The target was the ribosomal silencing factor RsfS from Verrucomicrobiota: MKKPSGLALAKLCREISLDKKALNPVIIDLRNIASMTDYFVIVSAQSEPQLKAIANALEKTLKDDHGVRPIATDGFPASQWIVVDYGDVLVHIFHETKRKMYALEELWGDAPVIA

The starting binder was a nanobody, numbered here sequentially along its chain: QVQLVESGGGLVQAGGSLRLSCAASGFTASLYIMWWYRQAPGKEREWVAAILNLRGRTWYADSVKGRFTISRDNAKNTVYLQMNSLKPEDTAVYYCNVLFSDDRGELYQYWGQGTQVTVSA

Here is the predicted structure of the unmutated complex.
């Protein structure tokens, strides 16, 4: 029995976020650029309650349906940026008005992006 | 007012070492990512190393893996880049950048002005 990891986990995180109406999801493939993290998932939310709802849906759905728990989470109670760390996948949830997604993607500039 | 100041650059012979510092002032942050970038003359800016304060996660570009180490000193609000086994190809202006959330939940991004590293053959 294998829990989802890597790209499969990154895609699940994107789909769960989209189910909660997240905006502009991207997956950044770091495997060929960096040595310690395989994927970032970056999404936007339109409100602080939605940021929290996305984070809670990730934790609940991945735990209940796939047996996957985060290693760490931060960004509470500050609600403009939440990070959920699953090990080889890091999920970044940004408020859309404060989103620095270009900067984050540009900082790993030549990493492949999976929309 | 937030400021990032890089230091520690200079001229070094190939095989040598330098330690860069990025000193941050004017912020206290519960969550941040800091990056080192470099840009050689006539080349695109490229990512070098990053550190997230959540669990101290670090990332390195393949071109520097095993030679460079990013670390932090929270008491000094300073991030370091230890550069060992330097090569002429490492010659560049090195910049730090921070993305952070303050204690009110506001999100900010700042760049430093850069520090020159020159590695002679």

The site combined a hydrophobic strand surface on the target (W81, V83, L90, F94), flanked by D74 and D85, with the loop around T37 and a helical stretch from K98 to W108. All structures and outcomes were computed, and none was checked by experiment.

Against the target, the L52S form was predicted to perform far worse than the starting design. L52, in CDR2, had only grazed target V83 and L90, yet serine left no reliable pose. A small polar group probably covered this greasy patch poorly, or failed to support the loop.

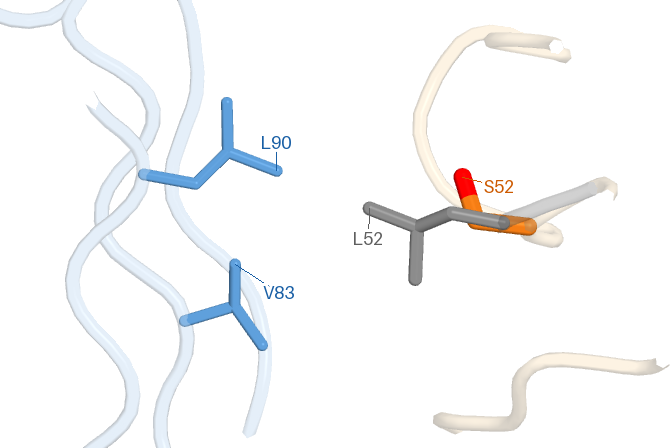
L52S near target V83 and L90, with the old side chain gray, the new one orange and target residues blue. The close-ups each come from a single predicted structure, whose polar contacts are dashed; the text counts only contacts that most of the models share.

With T58N, the binder was expected to bind about as tightly as before. Both side chains at this CDR2 position just brushed target M36, so there seemed little to gain or lose. The starting design remained the current lead.

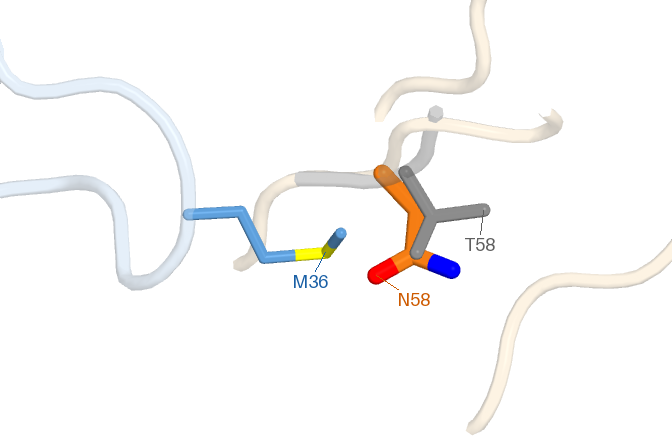
T58N beside target M36.

The binder bearing L52M+E106S was predicted to stick less well than the current lead. Methionine packed on target V83, but in CDR3, serine gave up the salt bridge to target K98 and only skimmed A78, S79 and Q80. Binder L54 also left target T73. The pair was dropped, without showing which edit was responsible.

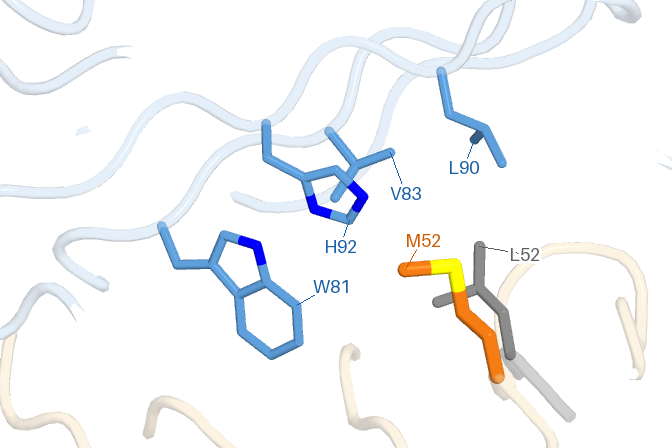
L52M among target W81, V83, L90 and H92.

E106D left the binder about equally potent in the prediction and was not kept. The shorter acid lost the bridge to target K98 and barely reached Q80, while binder L99 and L107 picked up contacts with target Y102. Either these compensated or the bridge was worth little.

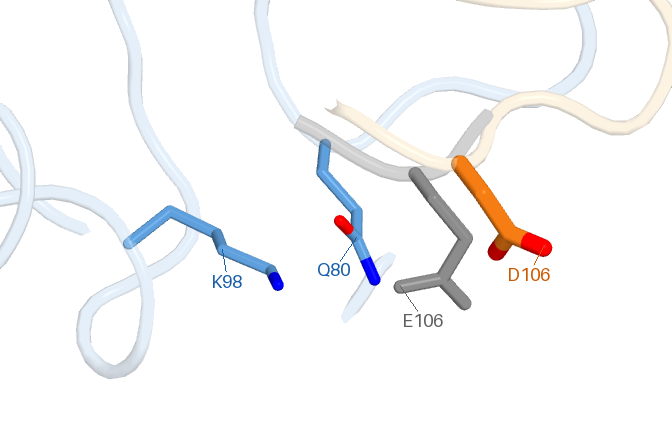
E106D with target Q80 and K98.

Against the target, the form with L52M alone was predicted to outperform the current lead. Methionine packed on target W81 and V83, where leucine had made only glancing contact with V83 and L90. Its longer, flexible side chain plausibly reached the hydrophobic surface better. Nearby, binder L99 replaced W35 against target L104. This design became the current lead, and pointed to E106S as the liability in the earlier pair.

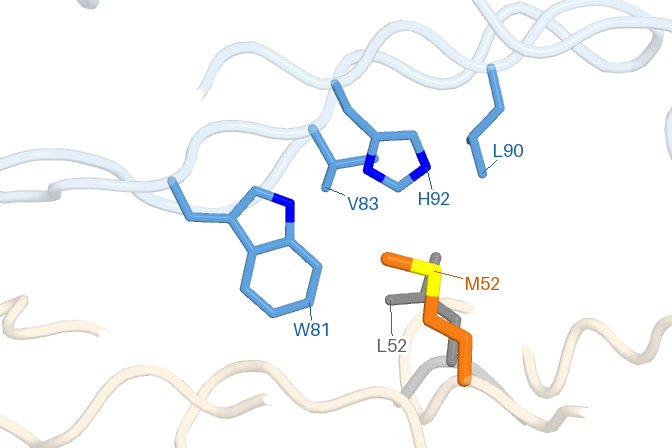
L52M against target W81, V83, L90 and H92.

With L31N, the binder was expected to bind far less tightly. L31, in CDR1, had packed on target D74 and W81, and the asparagine design had no dependable pose. Losing nonpolar cover for the tryptophan may have mattered in this background, though there were no new contacts to test that idea.

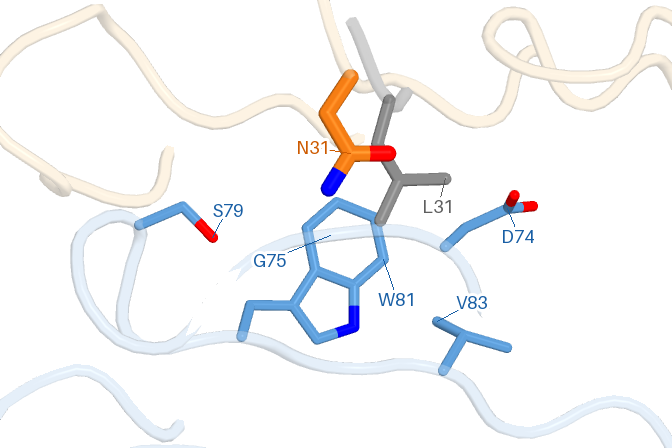
L31N near target D74, W81 and V83.

The binder bearing Y32N+G105R was predicted to stick far worse than the current lead, and could not be placed with confidence. Y32 in CDR1 had hardly touched target W81, while G105 in CDR3 had made a backbone-to-backbone hydrogen bond with target Q80. Arginine might have crowded that close approach, but losing the tyrosine could also have unsettled CDR1.

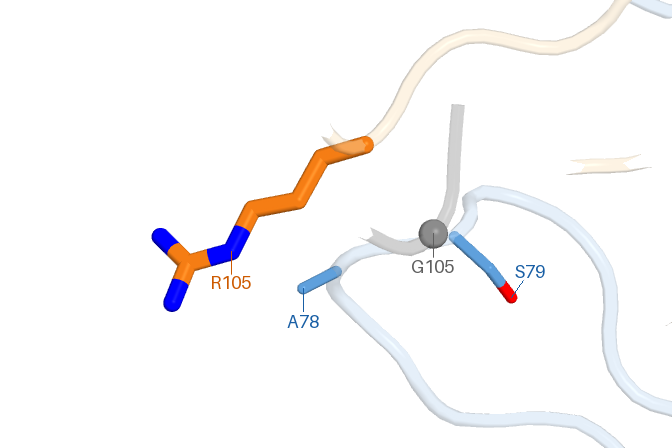
G105R near target A78 and S79.

R57I rendered the binder more potent in the prediction. This CDR2 arginine had formed a salt bridge with target D85 and hydrogen bonds to T37 and the backbone of M36 and G87. Isoleucine simply packed on T37 and L90. However, binder R55 gained a bond to the M36 backbone and, in this design, also engaged G87 and D85, while binder M52 reached target L90. I inferred that one arginine could serve the polar groups, leaving position 57 to add hydrophobic packing. Despite some lost contacts with target L107 and W108, this became the current lead, carrying L52M+R57I.

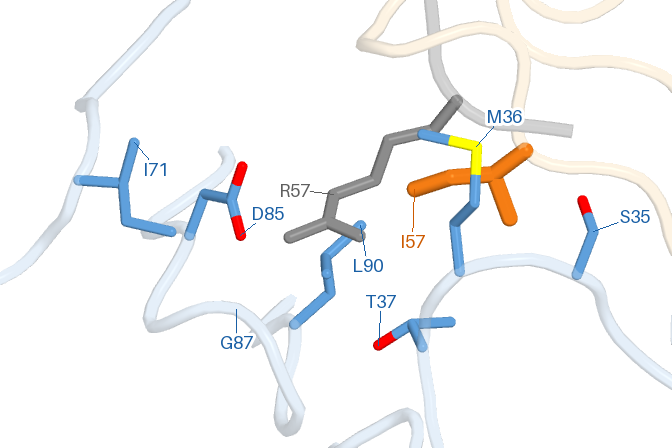
R57I among target M36, T37, D85, G87 and L90.

Against the target, the W35R+R55Q form was predicted to perform far worse than the current lead. W35 in CDR1 had packed on target L107, and R55 in CDR2 had held target D85 and the backbone of M36 and G87. No credible pose remained. Putting a charge beside a leucine and removing one beside an aspartate were both plausible causes.

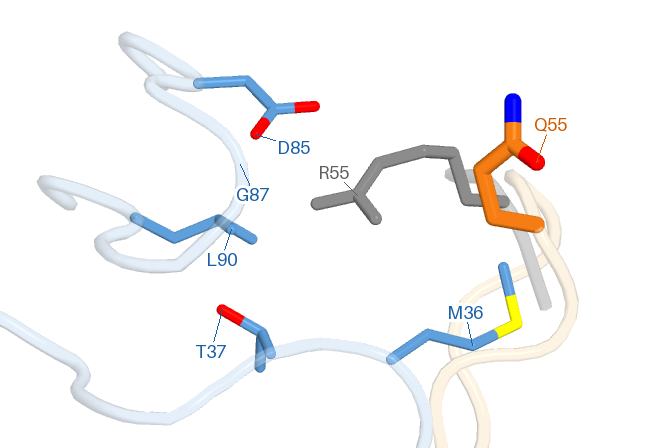
R55Q near target M36, D85 and G87.

With L31N+Y108S, the binder was expected to bind about as tightly as the current lead, which stayed in place. N31 still packed on target D74 and W81, though not V83. In CDR3, serine at 108 grazed target Y102 just as tyrosine had, and binder E106 lost its hydrogen bond to target Q80. Asparagine at 31 was therefore tolerable here. The contacts did not reveal whether R57I or Y108S accounted for that.

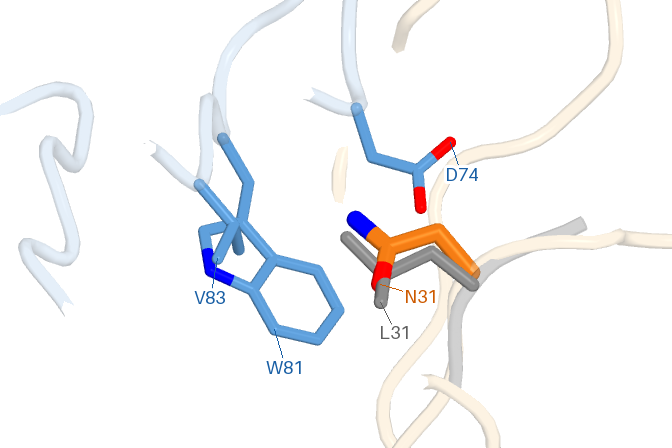
L31N with target D74, W81 and V83.

The binder bearing L99G+E106S was predicted to stick far worse than the current lead. L99 in CDR3 had nestled among target W81, F94 and L104, a space glycine could not fill. Serine at 106 lost the links to target Q80 and K98. Binder L107 also lost backbone bonds to target K98 and Y102, although binder F100 and Y108 gained bonds to Y102. CDR3 appeared to have shifted, and either edit could have contributed.

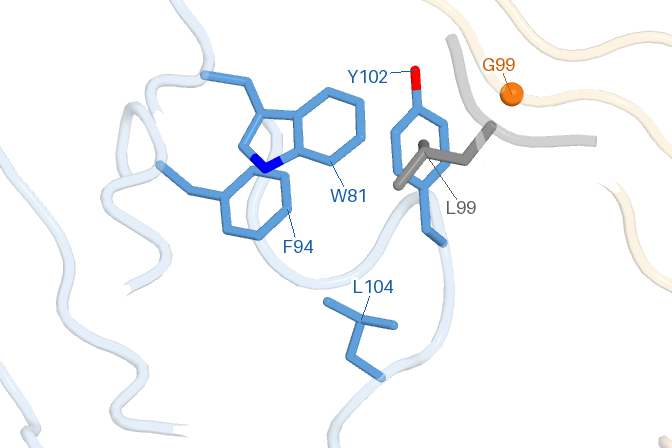
L99G among target W81, F94, Y102 and L104.

L54F left the predicted potency about level and was not carried forward. In CDR2, leucine had packed on target D85, and phenylalanine spread across A72, D74, V83 and L90 as well. But binder M52 lost V83 and I57 lost L90, so the ring seemed largely to take over surface that its neighbors had already covered.

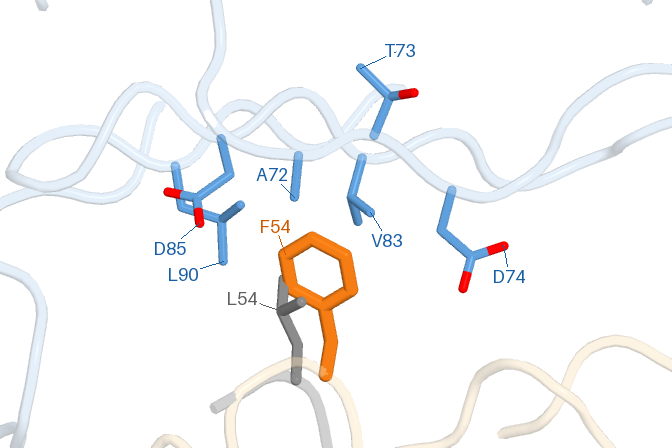
L54F over target A72, D74, V83, D85 and L90.

Against the target, the L107P form was predicted to perform far worse than the current lead. This CDR3 leucine had packed on target Q80, W81, F94 and K98, while its backbone bonded to Q80, K98 and Y102. Proline retained only packing on K98, plus M101, and binder G105 lost its bond to Q80. With no amide hydrogen and a constrained backbone, proline probably disrupted both the bonding and the hydrophobic fit.

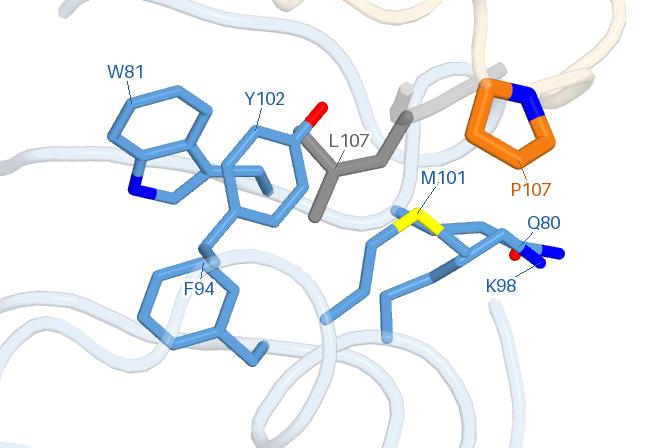
L107P with target Q80, W81, F94, K98, M101 and Y102.

With R55Q alone, the binder was expected to bind less tightly. Glutamine lost the salt bridge to target D85 and the bonds to the M36 and G87 backbone, merely brushing that region. The site seemed to need arginine's reach and charge. The loss was milder than with W35R+R55Q, suggesting that W35R had done damage of its own.

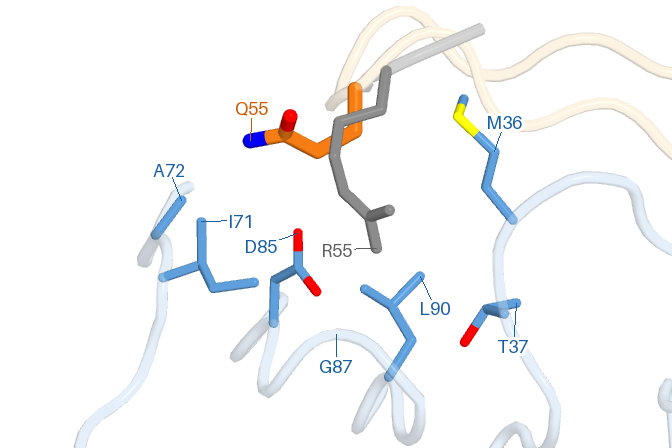
R55Q near target M36, I71, D85 and G87.

The binder bearing Y32F+T58G was predicted to stick about as well as the current lead, and was set aside. Phenylalanine grazed target W81 as tyrosine had. Glycine lost threonine's side-chain hydrogen bond to target S35 but kept the backbone bonds, and binder S30 gained a bond to target D74. Neither lost hydroxyl appeared essential.

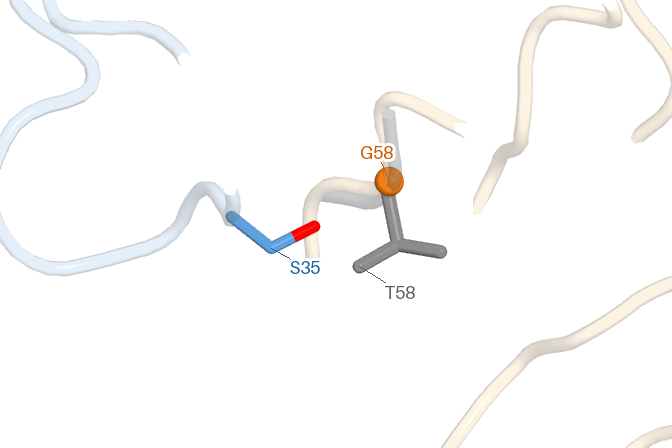
T58G beside target S35.

E106M made little difference to the predicted potency, and the current lead stood. Methionine packed on target Q80 in place of glutamate's hydrogen bond to it and salt bridge to K98. Charge was evidently dispensable here, perhaps because a long side chain could substitute by packing.

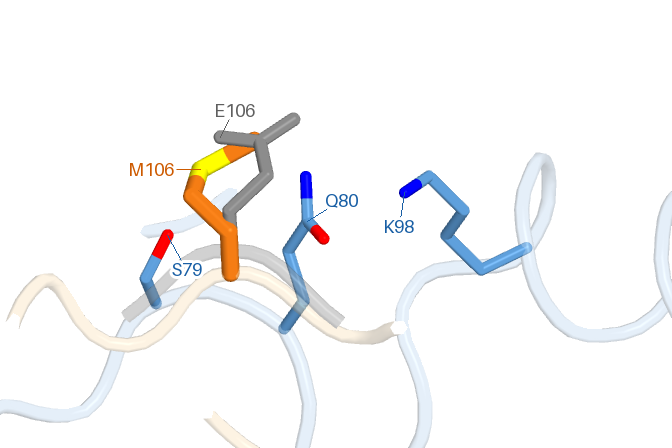
E106M with target S79, Q80 and K98.

Against the target, the L31N+Q109L form was predicted to perform better than the current lead. N31 again kept target D74 and W81 while losing V83. In CDR3, leucine at 109 packed on target Y102 as glutamine had, plausibly offering the ring a better nonpolar partner. In the framework, Y37 gained a hydrogen bond to target E106, W47 traded packing on target W108 for a bond to the target L107 backbone, and D62 gained a backbone bond to target D110. Q109L was a tempting explanation, but it was never tested alone. Both edits entered the current lead.

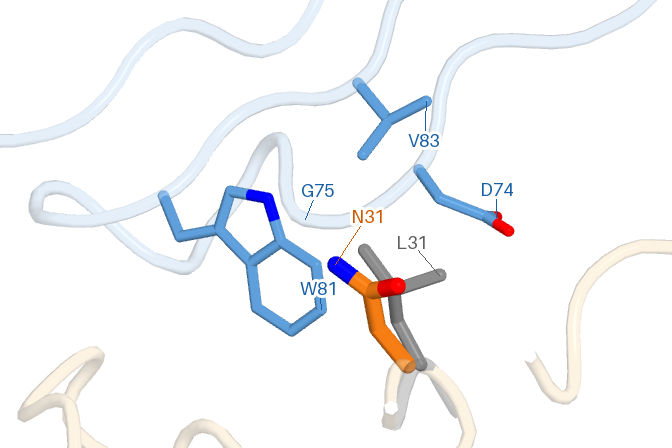
L31N with target D74, G75, W81 and V83.

With S101T+E106N, the binder was expected to bind far less tightly, and no convincing pose emerged. Both edits lay in CDR3, where S101 had only skimmed target W81 and E106 had engaged target Q80 and K98. Either added branching at 101 or the change at 106 could have disturbed the loop.

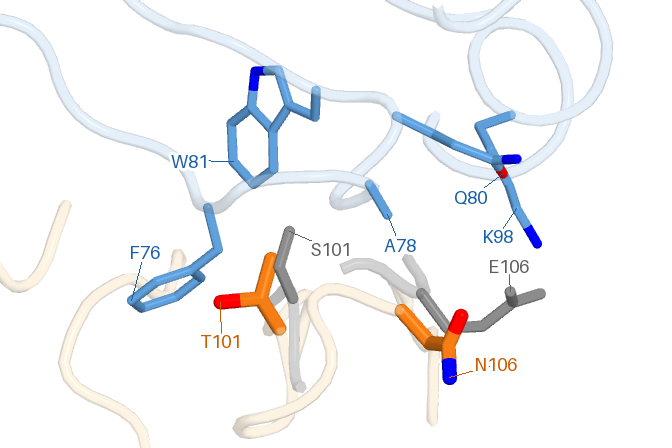
S101T+E106N near target Q80, W81 and K98.

The binder bearing only E106N was predicted to stick far worse than the current lead, again without a reliable pose. This edit was thus enough to account for the preceding result. Losing the bridge to target K98 was not a full explanation, since aspartate and methionine had been tolerated without it in earlier backgrounds. Short, neutral polar residues may simply offer neither charge nor packing.

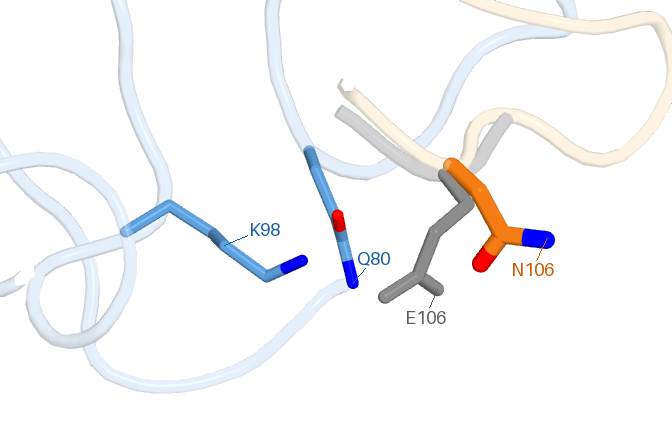
E106N near target Q80 and K98.

The best design overall carried L31N+L52M+R57I+Q109L. It had a confidently modelled interface and was predicted to bind far better than the start: QVQLVESGGGLVQAGGSLRLSCAASGFTASNYIMWWYRQAPGKEREWVAAIMNLRGITWYADSVKGRFTISRDNAKNTVYLQMNSLKPEDTAVYYCNVLFSDDRGELYLYWGQGTQVTVSA

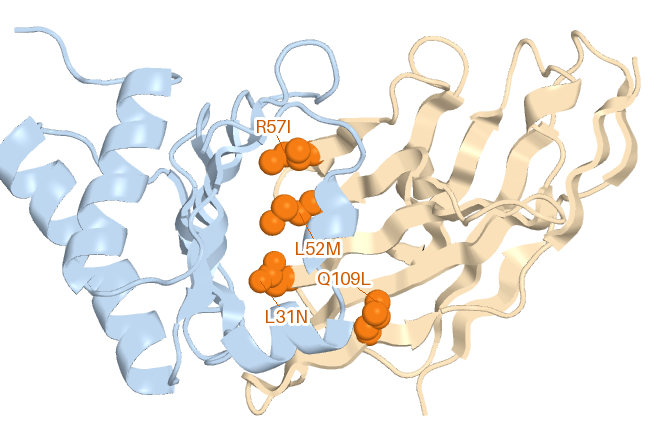
The final complex, with the target pale blue, the binder pale orange and side chains that differ from the start as orange spheres.

For this target, the predictions favored hydrophobic packing bordered by well-placed polar contacts. In CDR2, that meant methionine at 52 over target V83 and L90, isoleucine at 57 against T37 and L90, and arginine at 55 for D85 and the nearby backbone. In CDR3, they favored keeping leucines at 99 and 107 against target W81 and F94, with the backbone of 105 and 107 free to bond to Q80. Binder W35 was best retained against target L107. Leucine at 109 and asparagine at 31 were favored as a pair, although L31N alone had fared badly in an earlier background.

Binder position 106 accepted glutamate, aspartate or methionine, and 58 was permissive, while extra bulk at 54 brought no predicted gain. The clearest things to avoid were serine at 52, glutamine at 55, proline at 107, and asparagine or probably serine at 106. W35R, L99G, Y32N and G105R were also suspect, though each was seen only alongside another edit.